The site on this bacterial DUF1330 domain-containing protein posed a problem of mixed chemistry. Along a helix and its neighbouring loops and strands, greasy methionines and leucines lay among aspartates and arginines. An antibody covering such a surface has to shield the hydrocarbon from water while compensating any charges it buries along the way.

The target sequence: MAKGYWIANNNIFDMDGLLRYRDANREVMTKYGAVFLVMHGQQRIQEGSSRAKQIVVEFPSYRDAVDYHDSIEYQNAAKMRRAISEGALVIVEGYDGPQGMHL

The starting antibody Fv, with its heavy and light variable domains: VH: QVQLQQSGPRLVRPSQTLSLTCAISGDSVSREFIPWSWIRQSPSRGLEWLGRTVLFGDWNNDYAVSVKSRITVNPDTSRNQFTLQLNSVTPEDTALYYCARLPVTGSSDPDSRKDYWGQGTLVTVSS VL: QSALTQPASVSGSPGQSITISCTGTSSDVGNLKYVNWYQQHPDKAPKVLLYEVSKRASGVSSRFSGSKSGNTASLTISGLQAEDQADYHCSSYVRNNQYVFGGGTKLTVL

The predicted pose of the binder on its target:
């Protein structure tokens, strides 16, 4: 019912390396039902500081998001990405509650 | 077949902006994950990569440290071209300027491993 | 200023083998696994010969080979021919989203 999400922000030290990483892994993500909602889109930092690149990936469930992260396929790919970037990745469950909640 | 055709002035005065255009045929500037670069060549410095633009979600630009404060590379998707602007030029910016699609290393696509270069534009910065 | 150092010139006779070196001058270059080699004839744009250290571009003769050891990449040309007389440039990505060329090497075929 509730979706699962990867929320990540990164600074890329080696863009050529990122292009290689992306090419090598594009087919694997569809296997886990992953959908990019945000991929390095235009950003405007309104408050505080942030890294240069934002990523949001939606999965069918929180469990699917965790299972992909823990898969051998992703863990091997992640070594490539960590070598060419720094950042944070958080896996969170989606919110299915009422919108505009101030009752 | 991919071809890159350069245009722009060959003489620029010091302190002005150098602007060059690279028109693309046989490929698209908006083809995702393909970087489009500017390179210059002079007898004293050899080949010098200046910067690139690449569509990866949004447009992502990277510039050589030596020119980072003065350079902009802009894609123009409607005309299928990309441009170089180099501000505040000095005689040290006199060079033969190339646009290029440099090879994407590690790609499984044979086409992306090919390079294509413009014909070159010799730009003189002089009063 | 380039993070990649090449000899200014090398020479050889037809049929000989020669090697052109490309040495990294900073730790950022040593952490990258990819070096390209370009050939440039007079009054022409460069053209890729090798990518990813040792892989030949389409149509490039097997007389051109590449290797890397430590902080040095090498382009070897065997069976030198007159048309190999050209400038040769190495290049690499370095950290902080920089792409650099070596200073270039003029090959003279005697």
């Amino acid at each position: 019912m509730a979706k699962g999400y990867w929320i990540a922000n990164n600074n890329i030290f080696d863009m050529d390396g990122l292009l290689r990483y992306r090419d090598a892994n594009r087919e694997v993500m569809t296997k886990y039902g992953a959908v990019f909602l945000v991929m390095h889109g235009q950003q405007r930092i309104q408050e505080g500081s942030s890294r240069a690149k934002q990523i949001v990936v939606e999965f069918p469930s929180y469990r699917d998001a965790v299972d992909y992260h823990d898969s051998i396929e992703y863990q091997n790919a992640a070594k490539m990405r960590r070598a060419i970037s720094e950042g944070a990745l958080v896996i969170v469950e989606g919110y299915d509650g009422p919108q505009g909640m101030h009752l | 077949q991919v071809q890159l055709q350069q245009s722009g002035p060959r003489l620029v005065r010091p302190s002005q902006t150098l602007s060059l255009t690279c028109a693309i045929s046989g490929d698209s500037v908006s083809r995702e994950f393909i970087p489009w670069s500017w390179i210059r060549q002079s007898p004293s410095r050899g080949l010098e990569w200046l910067g690139r633009t690449v569509l990866f979600g949004d447009w992502n630009n990277d510039y050589a440290v030596s020119v980072k404060s003065r350079i902009t590379v802009n894609p123009d998707t409607s005309r299928n071209q990309f441009t170089l602007q180099l501000n505040s030029v000095t005689p040290e910016d006199t060079a033969l300027y190339y646009c290029a699609r440099l090879p994407v290393t590690g790609s499984s696509d044979p086409d992306s491993r090919k390079d294509y270069w413009g014909q070159g534009t010799l730009v003189t910065v002089s009063s | 200023q380039s993070a990649l150092t090449q000899p200014a010139s090398v020479s050889g006779s037809p049929g000989q083998s020669i090697t052109i070196s490309c040495t990294g001058t900073s730790s950022d270059v040593g952490n990258l696994k990819y070096v390209n080699w370009y050939q440039q004839h007079p009054d022409k744009a460069p053209k890729v010969l090798l990518y990813e250290v040792s892989k030949r571009a389409s149509g490039v003769s097997s007389r051109f080979s590449g290797s890397k050891s430590g902080n040095t990449a090498s382009l070897t040309i065997s069976g030198l021919q007159a048309e190999d007389q050209a400038d040769y440039h190495c290049s690499s990505y370095v950290r902080n989203n920089q792409y650099v060329f070596g200073g270039g090497t003029k090959l003279t075929v005697l």

Residues are numbered sequentially along each chain, not by an antibody numbering scheme. All structures and effects on binding were computed, and none was measured. Each design was made from the best design so far and compared with it. Initially that was the starting Fv, which had no reliably predicted position on the target.

## Design 1

Heavy Phe56Ile in CDR-H2, together with heavy Thr105Ser in CDR-H3, came out behind the start in the prediction. Both edits made side chains smaller, but neither antibody could be placed with confidence, so no particular contact could be blamed.

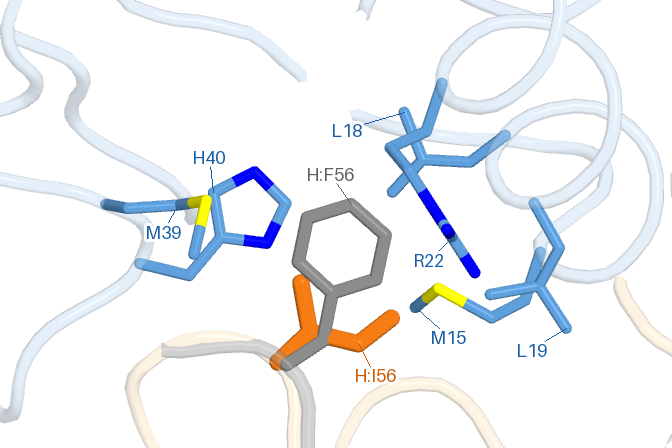
Heavy Phe56Ile, with the old side chain in gray, the new one in orange, and target Met15, Leu18, Leu19, Arg22, Met39 and His40 in blue. Dashes in these pictures mark polar contacts in a single prediction; a bond that most other predictions lack is treated as absent in the text.

## Design 2

The pair heavy Arg52Lys and Ser107Gly also came out behind in the prediction. Lysine kept the charge in CDR-H2 without arginine's broad hydrogen-bonding group, and glycine could have loosened CDR-H3. With the docking still uncertain, the cause stayed open.

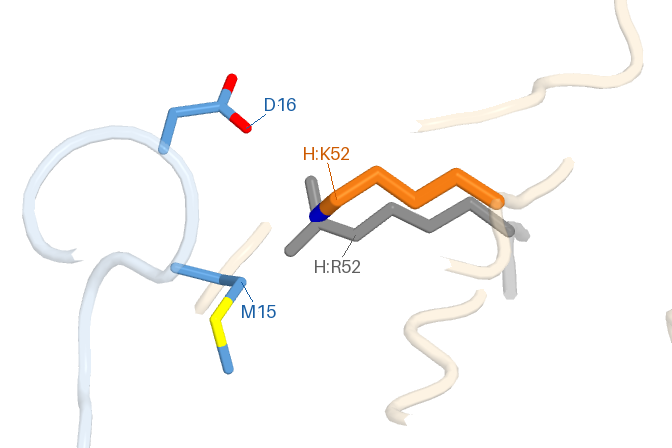
Heavy Arg52Lys beside target Met15 and Asp16.

## Design 3

Combining heavy Phe56Ile with heavy Ser108Thr left the design behind the start in the prediction. Threonine added a methyl group in CDR-H3, and again there was no trustworthy interface to inspect. The edit shared with design 1 was suspect, although neither pair isolated it.

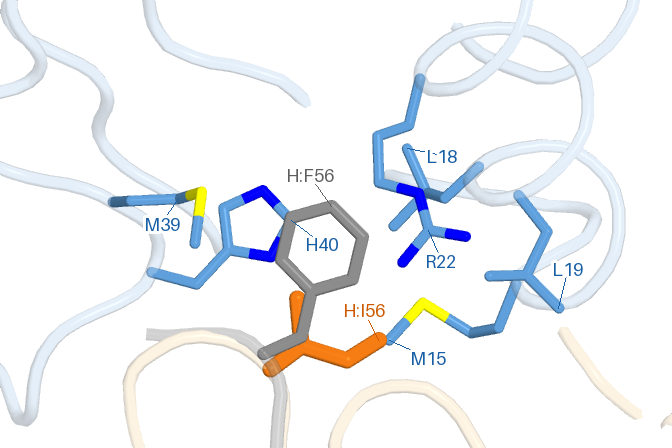
Heavy Phe56Ile among target Met15, Leu18, Leu19, Arg22, Met39 and His40.

## Design 4

With heavy Phe33Arg and light Tyr34Lys, the antibody came out behind in the prediction. Each chain's first CDR had traded an aromatic ring for a flexible, positively charged side chain. The modelled placement was too doubtful to show whether lost rings or added charges mattered.

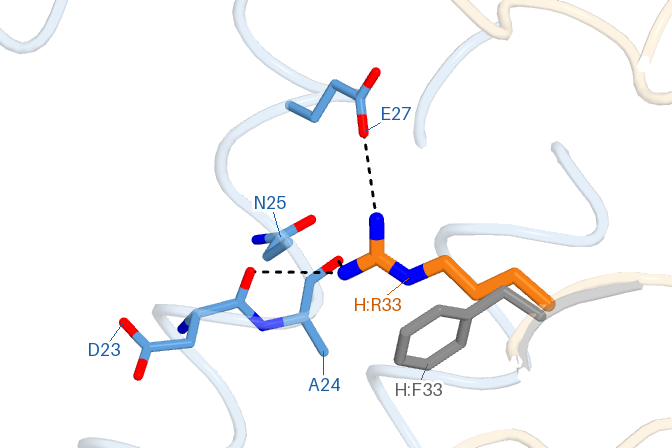
Heavy Phe33Arg near target Asp23, Ala24, Asn25 and Glu27, with the old binder laid onto the new pose.

## Design 5

On its own, heavy Phe56Ile came out behind in the prediction, and the start remained the best design so far. Both residues are hydrophobic, so the ring's size or flat shape probably mattered, though there were no dependable contacts to confirm this.

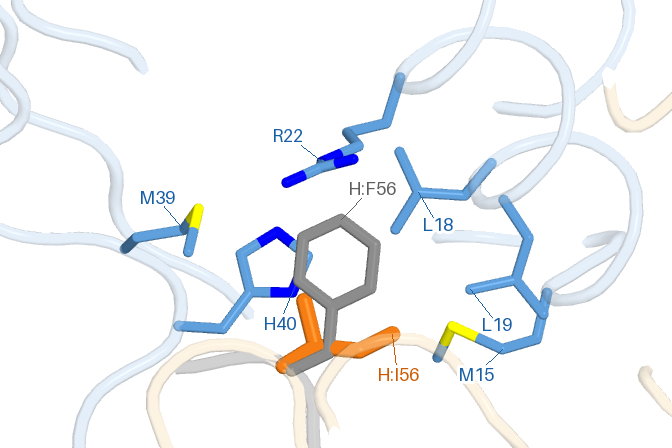
Heavy Phe56Ile shown with target Met15, Leu18, Leu19, Arg22, Met39 and His40.

## Design 6

Light Tyr93Asp came out far ahead in the prediction and was carried forward. With tyrosine at this CDR-L3 position the antibody had no well-defined placement, but now it had one. Light Asp93 formed a salt bridge with target Arg20 and rested against target Asp16.

That put it close to the negative charges of target Asp14 and Asp16, which would ordinarily carry a cost. Presumably the salt bridge, the removal of a bulky ring, or both outweighed the repulsion.

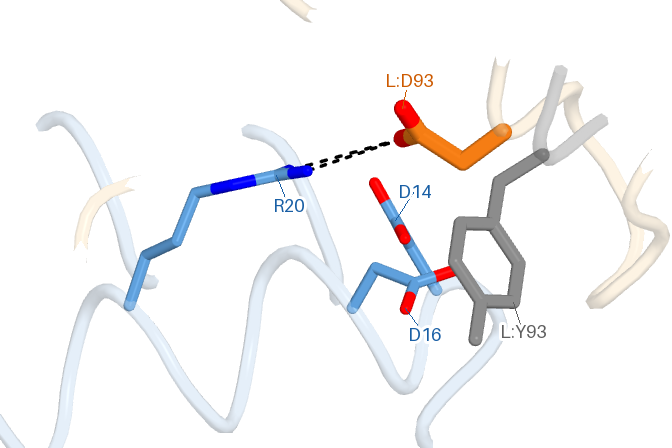
Light Tyr93Asp with target Asp14, Asp16 and Arg20.

## Design 7

Heavy Asp58Ser with heavy Thr105Asn fell far behind design 6 in the prediction. Heavy Asp58 had lain against target Gln42 and made a main-chain hydrogen bond with the backbone of target His40. Heavy Thr105 had hydrogen-bonded to target Arg20 through both backbone and side chain. After the edits, the antibody could no longer be placed reliably. Two separate polar contact points had been altered, and either change might have been responsible.

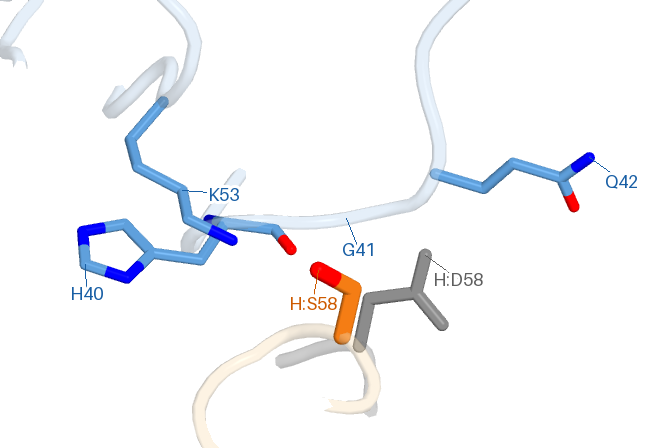
Heavy Asp58Ser laid onto the earlier design's pose, near target His40, Gly41, Gln42 and Lys53.

## Design 8

The single edit heavy Phe33Tyr came out far behind in the prediction. In CDR-H1, phenylalanine had nestled against target Leu19, Arg22 and Met39. Tyrosine kept the first two but lost Met39, while light Asn96 and Asn97 gained hydrogen bonds to the target backbone around Ile12 and Phe13.

The added hydroxyl was probably hard to accommodate against this largely nonpolar patch and shifted the antibody. The new hydrogen bonds evidently did not compensate.

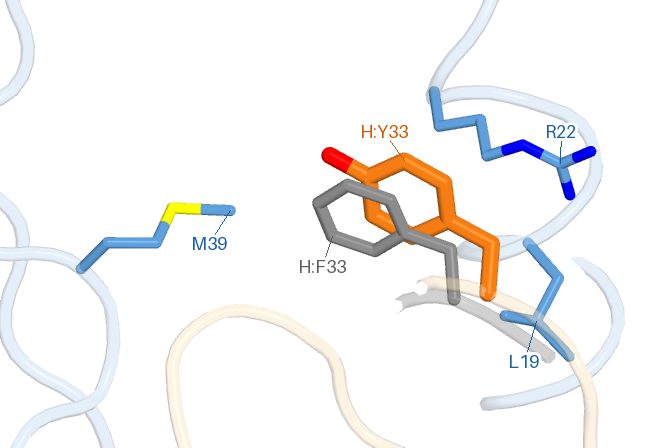
Heavy Phe33Tyr with target Leu19, Arg22 and Met39.

## Design 9

Heavy Arg113Lys came out about level in the prediction and was not kept. Neither side chain at this CDR-H3 position made a lasting contact with the target, and the positive charge was preserved, so there was little reason for the interface to respond.

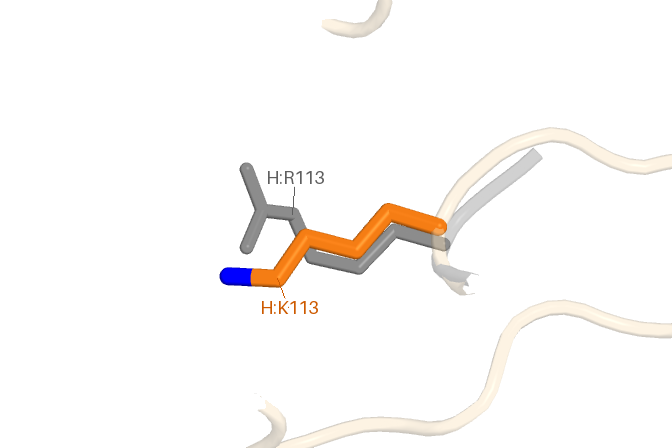
Heavy Arg113Lys, with no target residue near enough to draw.

## Design 10

Together, heavy Gly57Phe and Ser108Asp put the design far behind in the prediction. Heavy Gly57 had only grazed target Met39, His40 and Gly41, while heavy Ser108 had hydrogen-bonded to target Asp23 and Arg26. The variant had no convincing docked position. A ring might not have fitted where glycine lay, and aspartate might have been repelled by target Asp23, but the pair did not separate these possibilities.

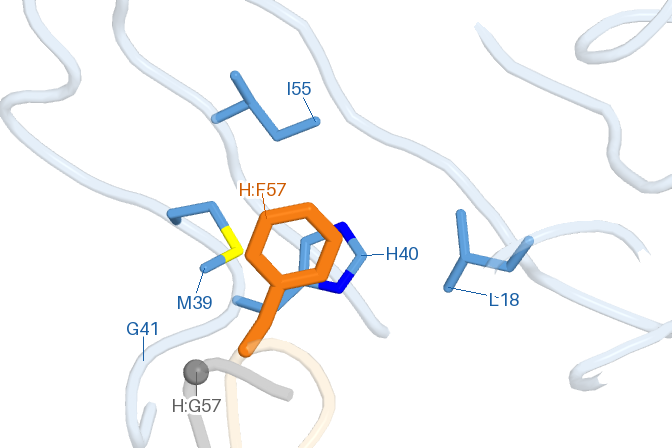
Heavy Gly57Phe laid onto the earlier design's pose, with target Leu18, Met39, His40, Gly41 and Ile55.

## Design 11

Heavy Phe56Met plus heavy Thr105Trp came out far behind in the prediction. The heavy Phe56 ring had spanned target Leu18, Leu19, Arg22, Met39 and His40. Methionine picked up target Met15 but let go of Arg22 and Met39. Tryptophan merely brushed target Arg20, without threonine's hydrogen bonds.

Elsewhere, heavy Val54 left target Met15 and heavy Asp58 left target Gln42, while light Arg95, Asn96 and Asn97 gained contacts around target Ile12 and Phe13. This suggested a shift like that in design 8, which either edit could have caused.

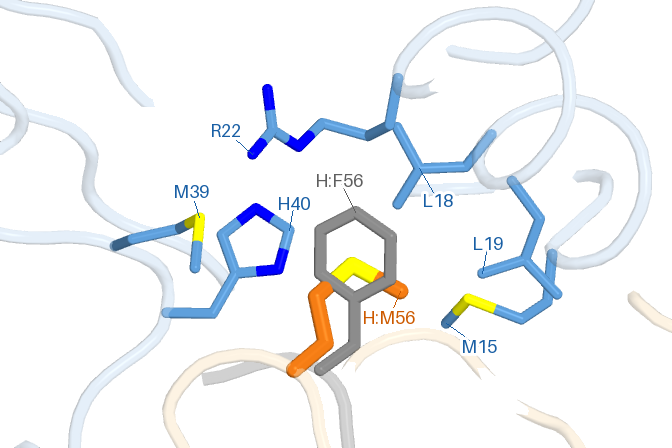
Heavy Phe56Met amid target Met15, Leu18, Leu19, Arg22, Met39 and His40.

## Design 12

The design carrying heavy Arg52Val and light Tyr34Trp ended up far behind in the prediction. Heavy Arg52 had formed a salt bridge with target Asp16 and leaned on target Met15, and light Tyr34 had lain against target Arg20. No dependable placement survived the edits. Valine cannot form that bridge and tryptophan needs more room than tyrosine, so both were plausible causes.

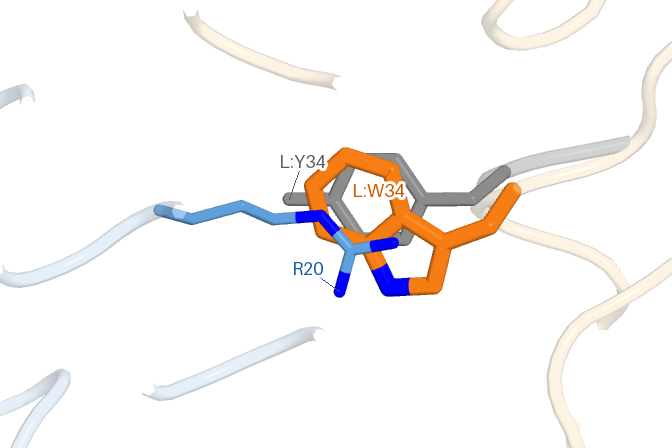
Light Tyr34Trp beside target Arg20, with the variant laid onto the earlier design's pose.

## Design 13

Heavy Thr105Ser and Ser107Val came out ahead of design 6 in the prediction, and both were carried forward. Heavy Ser105 kept the backbone hydrogen bond to target Arg20 but lost the side-chain one. Where heavy Ser107 had scarcely reached target Asp23, valine packed against both Arg20 and Asp23.

Charged residues have nonpolar carbons behind their tips, and a small hydrophobic side chain can cover them. That was a reasonable explanation for the gain, although neither edit was tested alone.

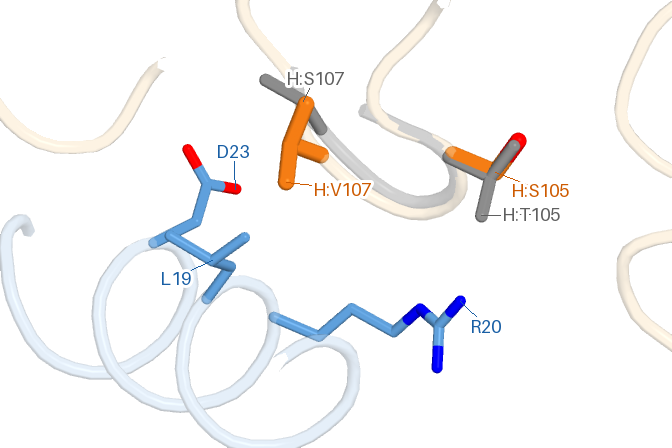
Heavy Ser107Val and Thr105Ser with target Leu19, Arg20 and Asp23.

## Design 14

With heavy Asp115Ser and light Lys33Arg, the prediction was about level with design 13, which stayed the best design so far. Neither position, in CDR-H3 and CDR-L1 respectively, engaged the target steadily before or after. That probably explained why even removing a charge made so little difference.

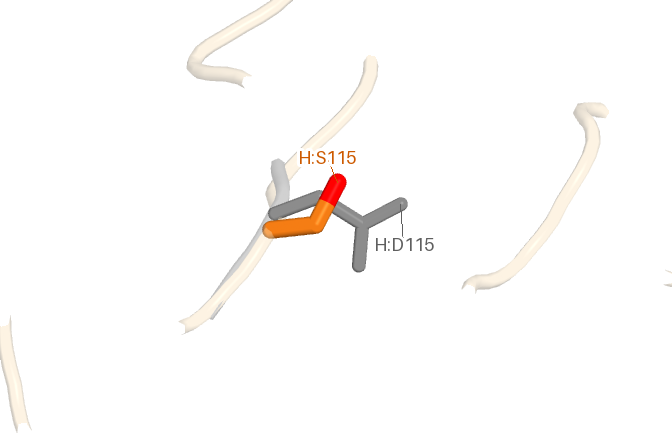
Heavy Asp115Ser, with no target residue within drawing distance.

## Design 15

Heavy Val107Phe came out behind in the prediction. The ring kept valine's contact with target Asp23 and reached target Leu19, but gave up target Arg20. A compact side chain apparently fitted this stretch of helix better, and more hydrophobic surface was no advantage in itself.

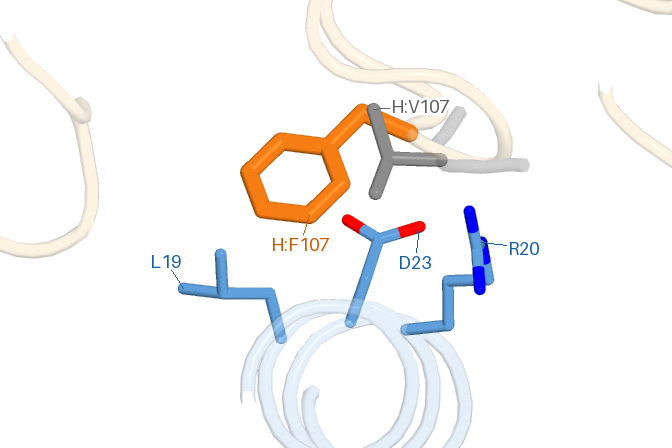
Heavy Val107Phe alongside target Leu19, Arg20 and Asp23.

## Design 16

Heavy Ser112Gln left the prediction essentially unchanged, and the design was not adopted. Like serine, the longer glutamine found no persistent partner on the target from this part of CDR-H3.

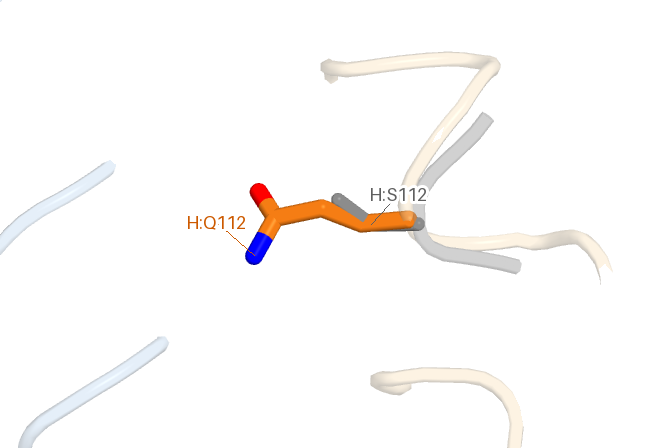
Heavy Ser112Gln, with no target residue close enough to show.

## Design 17

Heavy Val54Leu, accompanied by heavy Ser112Gln, came out ahead of design 13 in the prediction, and both edits were kept. In CDR-H2, valine had touched only target Met15, whereas leucine reached Leu19 as well. Heavy Gln112 still had no steady target contact and had been neutral alone, so the gain most likely belonged to the leucine, whose extra carbon let it span the two hydrophobic side chains.

The surrounding packing also rearranged. Heavy Phe56 and light Asn97 settled against target Met15, while heavy Arg52 withdrew from it and heavy Pro35 lost contact with target Leu19.

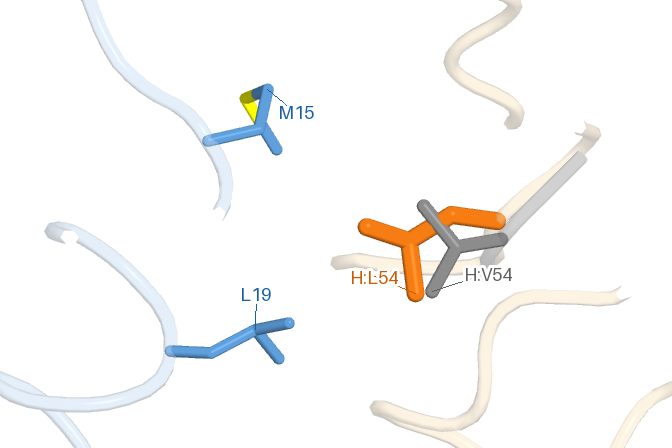
Heavy Val54Leu with target Met15 and Leu19.

## Design 18

Heavy Phe33Trp and Val107Leu together came out far behind design 17 in the prediction. Tryptophan retained target Leu19 and Arg22 and extended to Asp23 and Arg26, but lost Met39. Heavy Leu107 added target Leu19 to valine's contacts with Arg20 and Asp23, while heavy Val104 came away from Leu19. Light Asn97 gained a main-chain hydrogen bond with target Phe13.

Losing target Met39 while gaining Phe13 echoed design 8 and hinted that the larger ring had displaced the antibody, though the leucine could also have contributed.

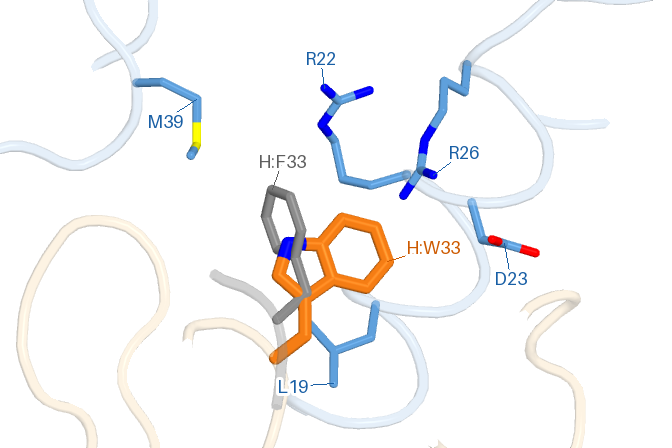
Heavy Phe33Trp with target Leu19, Arg22, Asp23, Arg26 and Met39.

## The final design and what the target wanted

Design 17 was the best overall, far ahead of the start in the prediction and with a confidently modelled interface. It carried light Tyr93Asp and heavy Val54Leu, Thr105Ser, Ser107Val and Ser112Gln.

Its sequence: VH: QVQLQQSGPRLVRPSQTLSLTCAISGDSVSREFIPWSWIRQSPSRGLEWLGRTLLFGDWNNDYAVSVKSRITVNPDTSRNQFTLQLNSVTPEDTALYYCARLPVSGVSDPDQRKDYWGQGTLVTVSS VL: QSALTQPASVSGSPGQSITISCTGTSSDVGNLKYVNWYQQHPDKAPKVLLYEVSKRASGVSSRFSGSKSGNTASLTISGLQAEDQADYHCSSDVRNNQYVFGGGTKLTVL

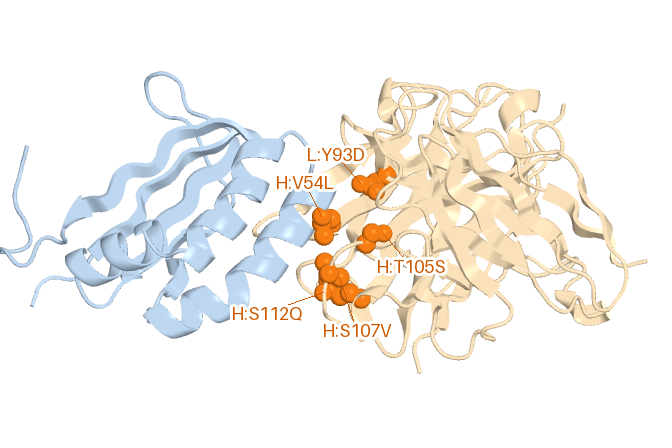
The whole final complex, with the target in pale blue, the binder in pale orange and the side chains that differ from the start as orange spheres.

The predictions favored a closely fitted hydrophobic centre over target Met15, Leu18, Leu19 and Met39. This meant phenylalanine at heavy 33 and 56, both reaching target Arg22 and Met39, and leucine at heavy 54, with heavy Val104 also covering target Leu19. Along the helix they favored a compact valine at heavy 107, in company with serine at heavy 105.

Around that centre they favored matched polar partners. Aspartate at light 93, paired with target Arg20, gave the largest predicted gain. In the final model, heavy Arg52 bridged to target Asp16, heavy Ser108 hydrogen-bonded to target Asp23 and Arg26, heavy Asp58 held the backbone of target His40, and light Tyr34 rested on target Arg20. These four were edited only in pairs, so their individual worth remained uncertain. Heavy Asn60 and light Asn97, never edited, added hydrogen bonds to target Lys53 and the backbone of target Met15, respectively.

The predictions argued against replacing either phenylalanine, even conservatively, and against a ring at heavy 107. Paired edits also suggested caution with bulk at heavy 57 and 105. Edits away from the interface changed little, and new hydrogen bonds near target Phe13 never made up for disturbed packing around target Met39.